# A nanobody against a nuclear transport factor 2 family protein

The surface this nanobody covers is made of two neighbouring stretches of the target, a nuclear transport factor 2 family protein from Actinomycetes. One is a short loop and its flanking helices, offering threonine, arginine and glutamine. The other is a helical run with aspartates and a proline, leading into a loop that carries a methionine.

Target sequence: MDKIDILWAIEQIKQLKARYFRFTDTRQTADFLSCFSEDLVWIWYAADNETVLKTINGPGEFGDWLDSIGPSRMAGFSCHMGHTPEIEIVEEDFARGIWPIEDYVYNPGDKHFKGYGHYFEEYRRTNAGEWKISRCELKRLHVDILGAEGEQVAR

Starting nanobody (VHH): QVKLEESGGGLVQAGGSLRLSCAASGRTFSIDIMGWFRQTPGKERELVAAISWRSGSTHYADSVKGRFTISRDNAKSTVYLQMNSLKPEDTAVYYCAALLGPYFTLYWGPGTQVTVSS

The two are predicted to dock like this:
């Protein structure tokens, strides 16, 4: 690949992840799921960054899970902010990314948090030339867990 | 853009039942989730039950699980809360809520009083 093709792929992946953030935070579930490849592996870790709390295989499972938790979070919100990434185009149809992430997840009457860490991701390019997220895992550096009254609890 | 009106509140003896209704009017095509919250004086509103408008998936607070049932009638833009085996602790103002998307706006009804006597 020449440098222009690499730069264009990086820009497309940046815009893909920007859409991921917007669609998840606005509950646009169909559009959010379209960000993923069919062979997606999405992994959620416990605070130790080693114990797997949840693995989601494919956008279908993700959609079912999001639907199941949606009503409980009716009065809540989330805000996910990715920052300047490191993106490597490994092959014409395969890339890796590391994204600094800070997020805020709020549910009234439940604990809520501010989180800091990095997404570690893989991307696949379709035959139509679209990039999709094929693997996503989040490693935490720090989480401020807040009580129902907004009280901060150190990690 | 959405108006919510509750009905069915009132006074009931412990062990009794009530059914709350909430009719939505206006731009109801944007409703994503409807639910019921309750509030006692000096406390924050708490989620009692919620239902996904499209799928019918439900959530219940632990304190009401097995006693309360939320249901919907999409054609009438109406959500219901069947409250059975009522306890004095269920005494509160009950608020209907609707979550509309995109850029989710939470709309509230004016509330209806439920009083459960010993």
């Amino acid at each position: 690949m020449d440098k222009i093709d690499i730069l264009w792929a990086i820009e497309q992946i940046k815009q893909l992840k920007a859409r991921y953030f917007r669609f998840t935070d606005t509950r646009q579930t169909a559009d959010f799921l379209s960000c993923f490849s069919e062979d997606l592996v999405w992994i959620w870790y416990a605070a130790d960054n080693e114990t797997v709390l949840k693995t989601i295989n494919g956008p279908g499972e993700f959609g079912d899970w999001l639907d199941s938790i949606g009503p409980s979070r009716m009065a809540g919100f989330s805000c996910h902010m990715g920052h300047t990434p490191e993106i490597e185009i490994v092959e014409e149809d395969f890339a890796r990314g590391i994204w600094p992430i800070e997020d805020y997840v709020y549910n009234p009457g439940d604990k809520h948090f501010k989180g800091y860490g990095h997404y570690f991701e893989e991307y696949r390019r379709t035959n139509a030339g679209e990039w999709k997220i094929s693997r996503c895992e989040l490693k935490r550096l720090h989480v401020d867990i807040l009580g129902a009254e907004g009280e901060q609890v150190a990690r | 853009q959405v108006k919510l009106e509750e009905s069915g509140g009132g006074l009931v003896q412990a062990g009794g039942s009530l059914r709350l209704s909430c009719a939505a009017s206006g731009r109801t095509f944007s409703i994503d989730i409807m639910g019921w919250f309750r509030q006692t004086p000096g406390k924050e509103r708490e989620l009692v039950a919620a239902i996904s408008w499209r799928s019918g998936s439900t959530h219940y607070a632990d304190s009401v699980k097995g006693r309360f049932t939320i249901s919907r009638d999409n054609a009438k833009s109406t959500v219901y809360l069947q409250m059975n085996s009522l306890k004095p602790e269920d005494t509160a103002v009950y608020y209907c809520a609707a979550l509309l998307g995109p850029y989710f706006t939470l709309y509230w009804g004016p509330g209806t009083q439920v009083t459960v006597s010993s």

All structures and shifts in binding here are computed from modelled interfaces, and none is measured. Numbering is sequential along each chain, without antibody-specific conventions.

The nanobody's three binding loops share the surface. CDR1 lies over the target's Gly70, Pro71 and Met74, CDR2 meets Asp67, Pro71 and Ser72, and CDR3 reaches from Thr26 to Ala75. Each candidate changes the binder and is compared with the current lead, initially the starting design.

## CDR1 and CDR3 over the target's loops

Is predicted binding preserved, improved or reduced following I33T?

Result: Preserved. In CDR1, Ile33 rests against the target's Gly70, Pro71 and Met74, while the smaller, more polar threonine keeps only Met74. The lost packing appears to count for little. The starting design remains the current lead.

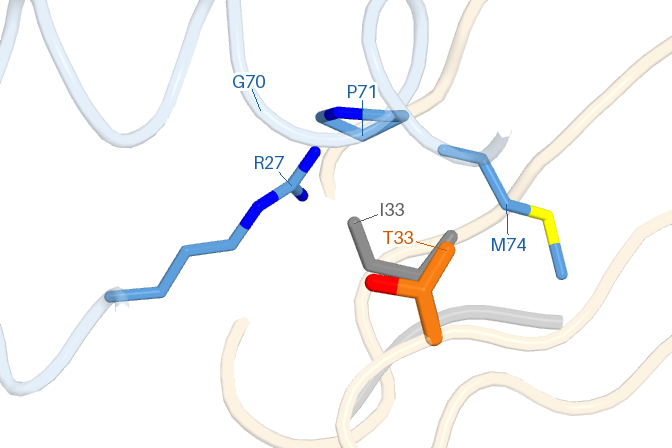
I33T near target Arg27, Gly70, Pro71 and Met74, with the old side chain gray, the new one orange and target residues blue. Only one of the repeated predictions is pictured each time, with dashes for its possible hydrogen bonds; the description keeps to bonds found in a majority of the models.

What verdict would you give L99Q with P102G for predicted binding?

Result: Favourable; modelled binding goes up. In CDR3, Leu99 lies against target Arg27 and Met74, whereas glutamine hydrogen-bonds to Arg27. Position 102 trades proline's contact with target Gln28 for a backbone-to-backbone hydrogen bond with Thr26, and the binder's framework Leu47 gains contact with Met74. Polar partners may suit this polar loop, though neither change can be credited alone. Both are carried forward.

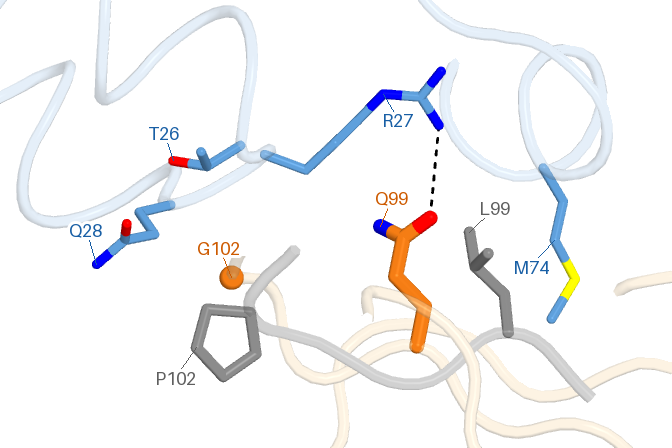
L99Q and P102G with target Thr26, Arg27, Gln28 and Met74.

Which bin would you predict for D32F: stronger binder, weaker binder or no change?

Result: Stronger binder, by prediction. Aspartate and phenylalanine at this CDR1 position both only graze target Arg27, so their direct contacts do not explain the gain. The binder's Ser52 newly meets target Pro71, hinting at a small adjustment in fit. Phe32 joins the current lead.

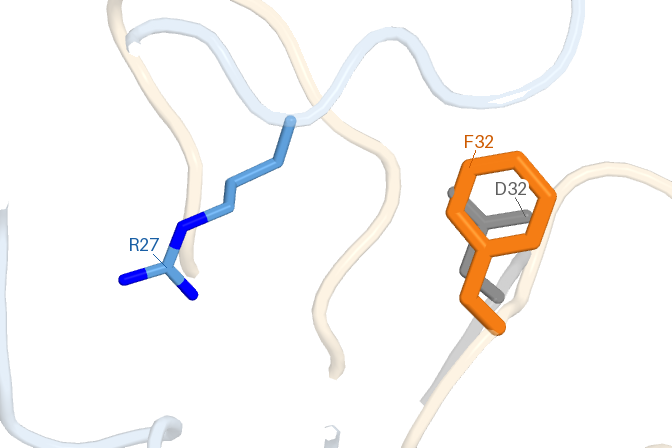
D32F beside target Arg27.

## CDR2 along the target's helical run

Does H59S weaken the modelled interaction?

Result: Yes, it is predicted to weaken it greatly. Serine at this CDR2 position still touches target Pro71 and Ser72, as histidine does, but the binder's Gly102 loses its backbone bond to target Thr26. The larger ring may help seat the nanobody, although the local contacts leave the size of the loss unexplained. His59 stays.

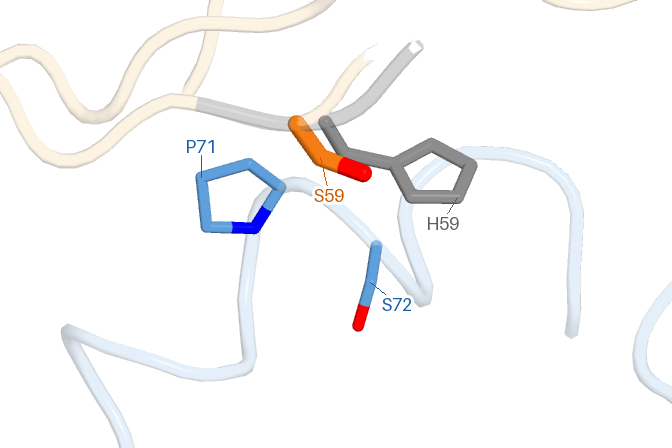
H59S with target Pro71 and Ser72.

Is S55D expected to make this binder stickier?

Result: No, it is expected to be far less sticky. Ser55 in CDR2 hydrogen-bonds to target Asp67, and aspartate replaces that bond with one negative charge pressed against another. The binder's Ser52 also loses its bond to Asp67, while Ser57 gains contact with target Ser68. Repulsion is the likely cause, and the change is dropped.

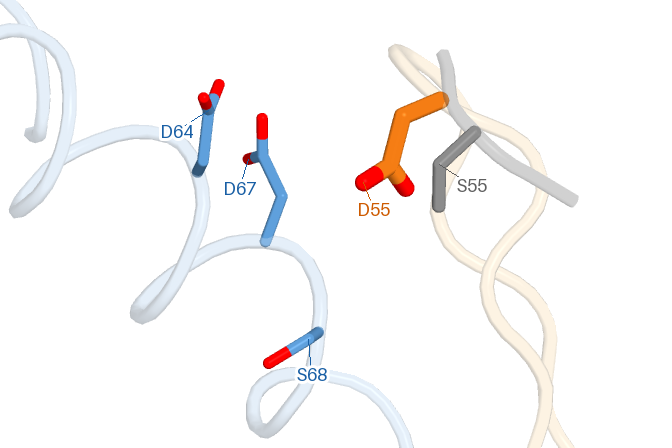
S55D with target Asp64, Asp67 and Ser68.

Do S55G and L100G together bring a predicted gain of affinity?

Result: No, they reduce predicted affinity. Glycine at 55 has no hydroxyl and loses the bond to target Asp67. In CDR3, Leu100 has no lasting target contact, and its replacement merely brushes Thr26 and Arg27. The binder's Trp53 gains a backbone bond to Asp67 and contact with target Thr29, but these apparently do not compensate. Neither change is kept.

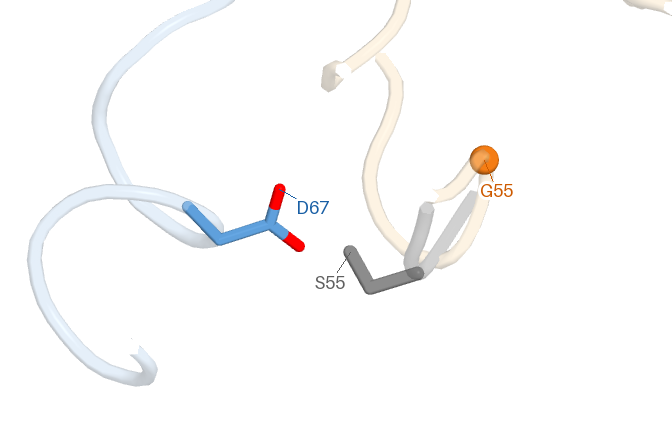
S55G beside target Asp67.

Is modelled binding preserved, improved or reduced following F32D, I33T, R54K and G102P?

Result: Sharply reduced in the model. Arg54 in CDR2 forms salt bridges with target Asp64 and Asp67, while lysine makes no lasting contact. Asp32 drifts from target Arg27, and Thr33 retains only Met74. Pro102 touches target Thr26 and Gln28 but loses glycine's backbone bond. The missing salt bridges are a plausible cause, but the other changes may share the blame. The current lead stands.

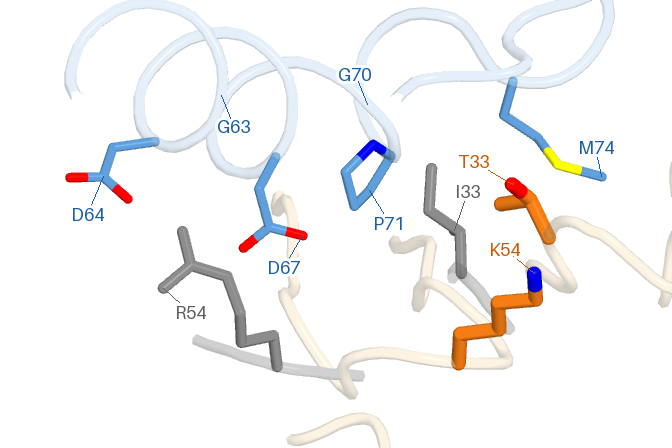
I33T and R54K with target Gly63, Asp64, Asp67, Gly70, Pro71 and Met74.

## Around the target's Met74 and Arg27

What verdict would you give M34S with L106H for computed binding?

Result: Strongly unfavourable; computed binding falls a long way. Position 34 in CDR1 barely reaches target Met74 with either side chain. In CDR3, Leu106 sits against Met74, whereas histidine only skims Met74, Ala75 and Gly76. The whole nanobody shifts, and its Leu47 and Ala50 lose Met74. Methionine at 34 usually supports a nanobody's core, so serine could disturb the fit indirectly. Both changes are discarded.

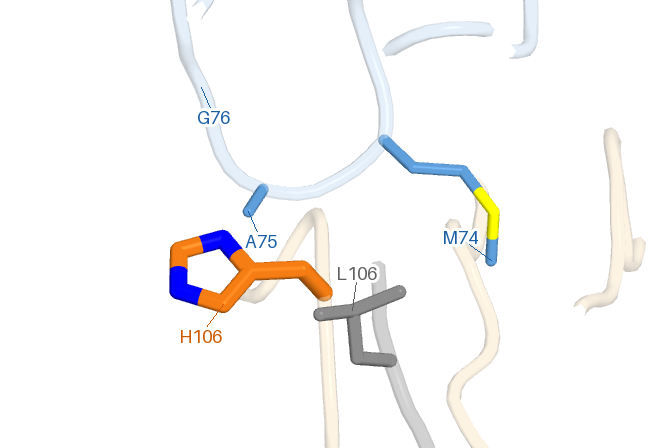
L106H with target Met74, Ala75 and Gly76.

Where would you sort F32D, I33T, W53M and Y103R by prediction: stronger, weaker or no change?

Result: Weaker binder, as modelled. Asp32 again leaves target Arg27, and Thr33 keeps only Met74. Neither tryptophan nor methionine at 53 in CDR2 holds a target contact. In CDR3, Tyr103 leans on target Thr26, which arginine scarcely reaches. Undoing the earlier gain from Phe32 may contribute, but no change is isolated, and none is adopted.

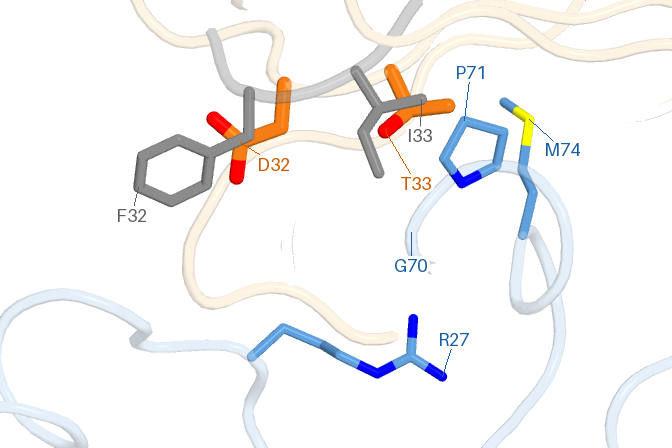
I33T and F32D with target Arg27, Gly70, Pro71 and Met74.

Does Q99K weaken the predicted interaction?

Result: Yes, it weakens it in the model. Gln99 lies against target Arg27. Lysine hydrogen-bonds to the backbone of target Arg73, Met74 and Gly76, but also brings a positive charge close to Arg27. Repulsion probably outweighs the new bonds, so uncharged glutamine stays.

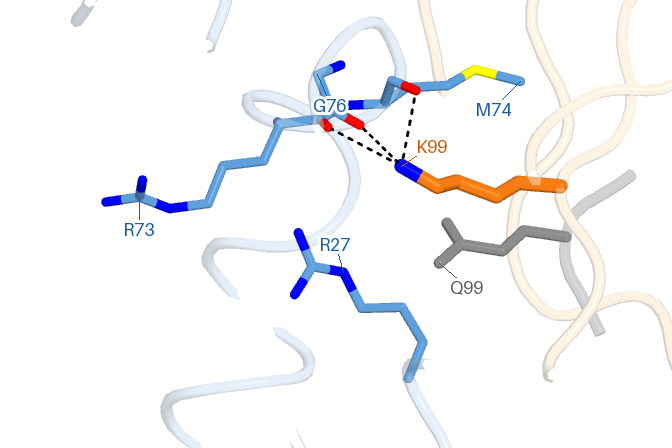
Q99K with target Arg27, Arg73, Met74 and Gly76.

Are I33T and L100G together expected to make the binder stickier?

Result: No, it is predicted to be about equally sticky. Thr33 keeps target Pro71 and Met74 but loses Gly70, and Gly100 brushes Thr26 and Arg27. The binder's Phe32 gains target Thr29 and Leu66, and the binder's own Arg27 bonds to target Gln28. Meanwhile its Gly102 loses the bond to Thr26, and Leu47 leaves target Ala75. These shifts seem to cancel, and the current lead is unchanged.

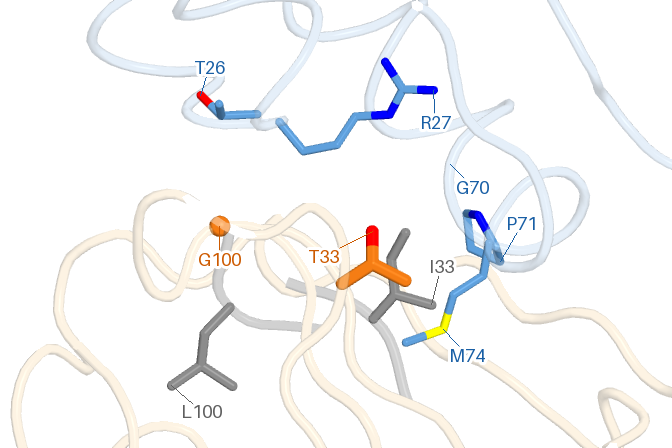
I33T and L100G with target Thr26, Arg27, Gly70, Pro71 and Met74.

## The target's Asp67 and the Met74 backbone

Is S52T a gain-of-affinity substitution in the model?

Result: No, predicted affinity drops steeply. Ser52 in CDR2 hydrogen-bonds to target Asp67 and touches Pro71. Threonine touches both but loses the bond, perhaps because its extra methyl group turns the hydroxyl away. The binder's Leu47 and Ala50 also slip off target Ala75 and Met74, respectively. The change is not kept.

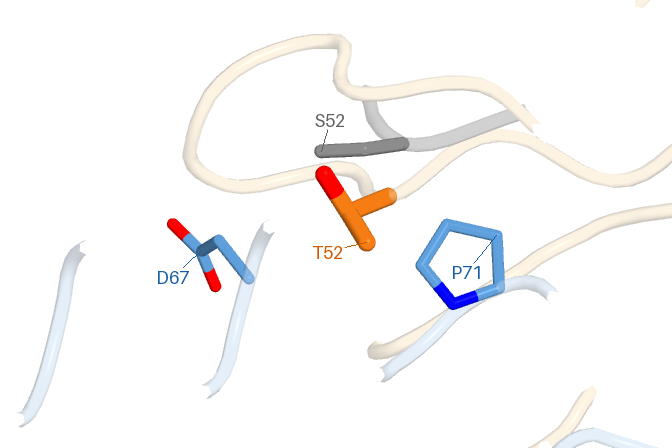
S52T with target Asp67 and Pro71.

Is computed binding preserved, improved or reduced following R54L?

Result: Reduced, by prediction. Leucine cannot form arginine's salt bridges with target Asp64 and Asp67, and makes only glancing contact with Asp67. The binder's Gly102 also loses its bond to target Thr26. A hydrocarbon side chain seems a poor match for this acidic patch, so Arg54 stays.

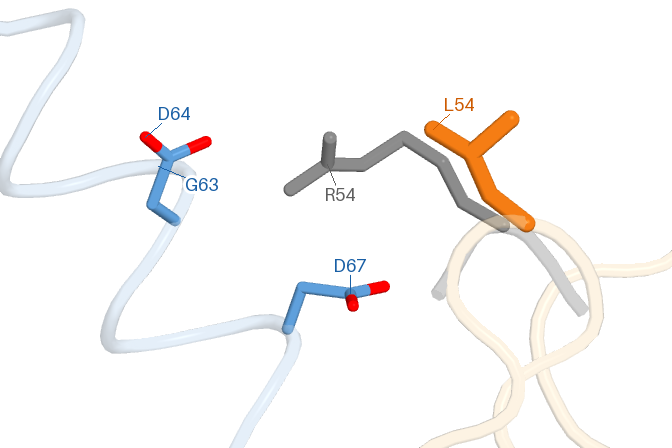
R54L with target Gly63, Asp64 and Asp67.

What verdict would you give S55G with L106H for modelled binding?

Result: Strongly unfavourable; modelled binding goes far down. Gly55 again gives up the bond to target Asp67, although the binder's Trp53 bonds to it through the backbone. His106 keeps leucine's contact with target Met74 and adds a hydrogen bond to its backbone. Both candidates with Gly55 fare worse, which casts suspicion on it without isolating it. The pair is dropped.

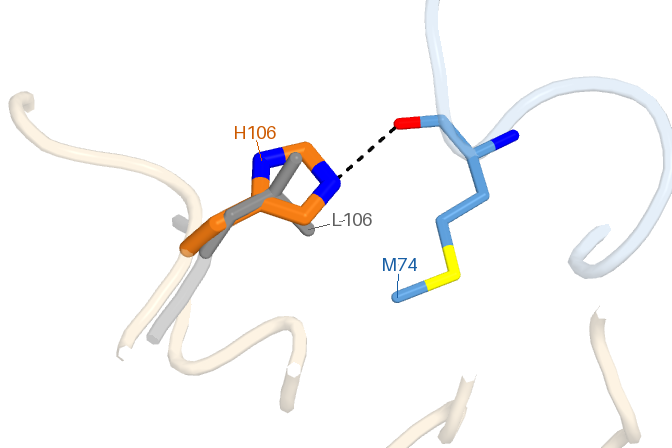
L106H beside target Met74.

Which predicted bin fits I33T, S52N, L100G and L106H: stronger, weaker or no change?

Result: Stronger binder, in the model. Asn52 keeps serine's bond to target Asp67 and contact with Pro71, and also nestles against Asp67. His106 swaps leucine's packing for a hydrogen bond to the target's Met74 backbone. Thr33 retains only Met74, and Gly100 skims target Thr26 through Gln28. The binder's Phe32 gains target Arg27 and Thr29, while its Ser55 and Gly102 lose their hydrogen bonds.

Since I33T with L100G is neutral on the same lead, adding Asn52 and His106 appears to make the difference, though their shares are unknown. His106 also appears in much poorer candidates, so its company seems to matter. All four changes enter the current lead.

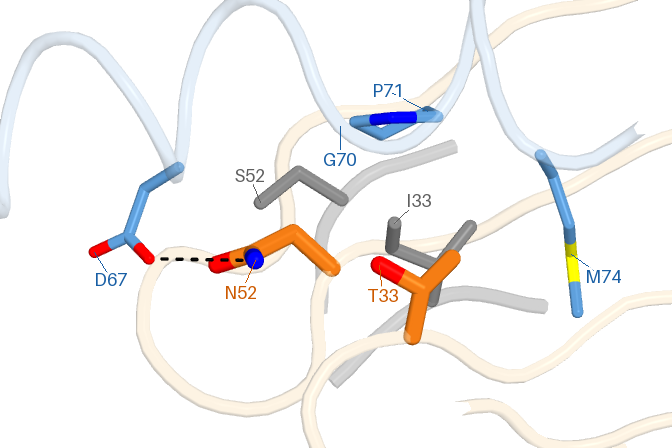
I33T and S52N with target Asp67, Gly70, Pro71 and Met74.

Does R54K weaken the computed interaction?

Result: Yes, it is predicted to weaken it severely. Arg54 now lies along target Asp67 and forms a salt bridge with it. Lysine holds no contact, and the binder's Ser55 loses Asp67 too. Positive charge alone is evidently insufficient, and arginine's reach and flat, forked tip probably matter. The contacts do not explain why lysine costs more than leucine does on the earlier lead. Arg54 is retained.

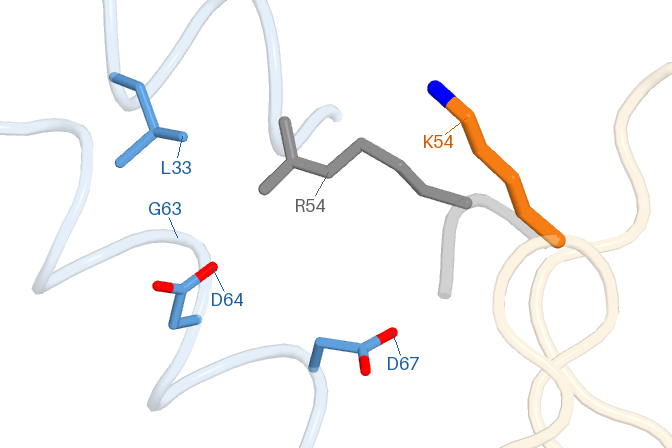
R54K with target Leu33, Gly63, Asp64 and Asp67.

## The target's Thr26 to Thr29 stretch and the face opposite

Is Y103V expected to make this binder stickier?

Result: No, predicted stickiness is about equal. In the current lead, Tyr103 only grazes target Thr26, and valine grazes Thr26 and Gln28. The binder's Gly102 gains a backbone bond to Gln28, while its Thr105 leaves target Phe77. The aromatic ring seems dispensable here, but with no gain the lead keeps it.

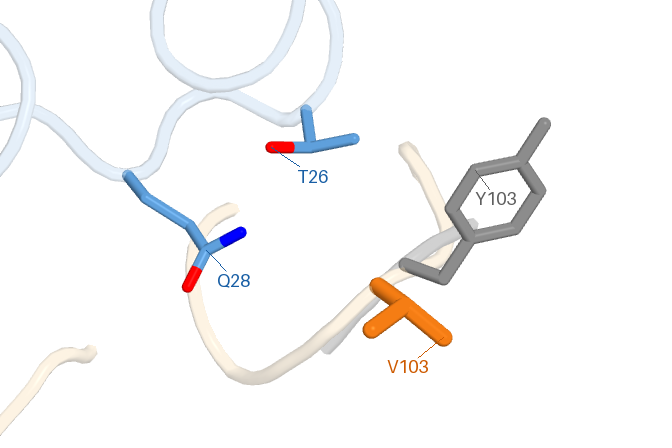
Y103V with target Thr26 and Gln28.

Do F32L, G35T, A50D and S57A together bring a predicted gain of affinity?

Result: No, predicted affinity is far lower, and the model finds no reliable placement for the binder. In the current lead, Phe32 touches target Arg27, Thr29, Leu66 and Gly70, and Gly35 in CDR1 sits just within reach of Met74. In CDR2, Ala50 rests on target Pro71 and Met74, and Ser57 bonds to the Asp67 backbone. Burying aspartate against nonpolar residues could be costly, but the new contacts are unknown and no single change can be blamed. None is kept.

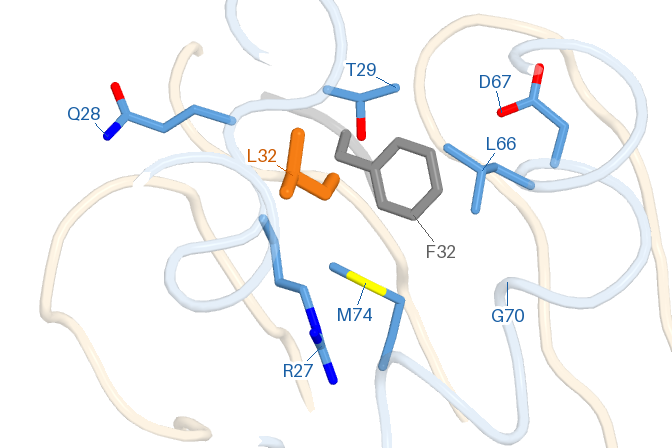
F32L with target Arg27, Gln28, Thr29, Leu66, Asp67, Gly70 and Met74.

## The whole interface

The best design overall carries D32F, I33T, S52N, L99Q, L100G, P102G and L106H. It is predicted to bind far better than the starting nanobody, and its interface is modelled with confidence.

Final nanobody: QVKLEESGGGLVQAGGSLRLSCAASGRTFSIFTMGWFRQTPGKERELVAAINWRSGSTHYADSVKGRFTISRDNAKSTVYLQMNSLKPEDTAVYYCAAQGGGYFTHYWGPGTQVTVSS

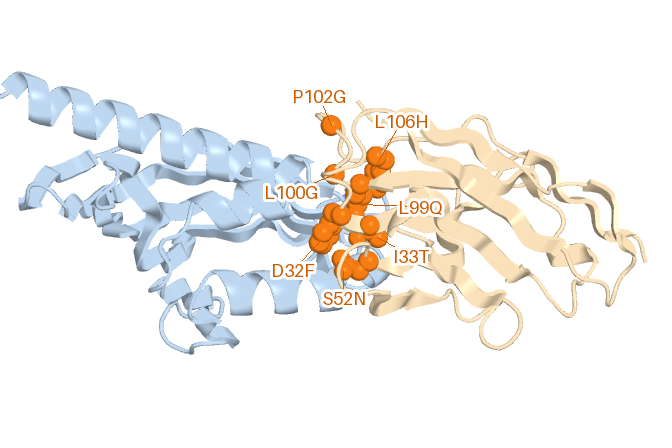
The final complex, with the target pale blue, the binder pale orange and side chains that differ from the start as orange spheres.

At the target's Asp67, the predictions favour arginine at binder position 54, surrounded by neutral hydrogen-bonding side chains: Asn52, Ser55 and Ser57. They disfavour lysine or leucine at 54, threonine at 52 and an acid at 55, with glycine at 55 also suspect.

Over the target's Pro71 to Ala75, the favoured design keeps His59 and the nonpolar packing of Phe37, Leu47 and Ala50. Shrinking His59 to serine is costly in the model. His106 can bond to the Met74 backbone, but belongs to an improvement only alongside Thr33, Asn52 and Gly100.

Near the target's Arg27, the predictions favour phenylalanine over aspartate at binder position 32, and uncharged glutamine, introduced with Gly102, at 99. A positive charge at 99 is best avoided. Positions 33, 100 and 103 appear more forgiving, so the predictions favour keeping the contacts around Asp67, Pro71 and Met74 intact and exploring at those binder positions instead.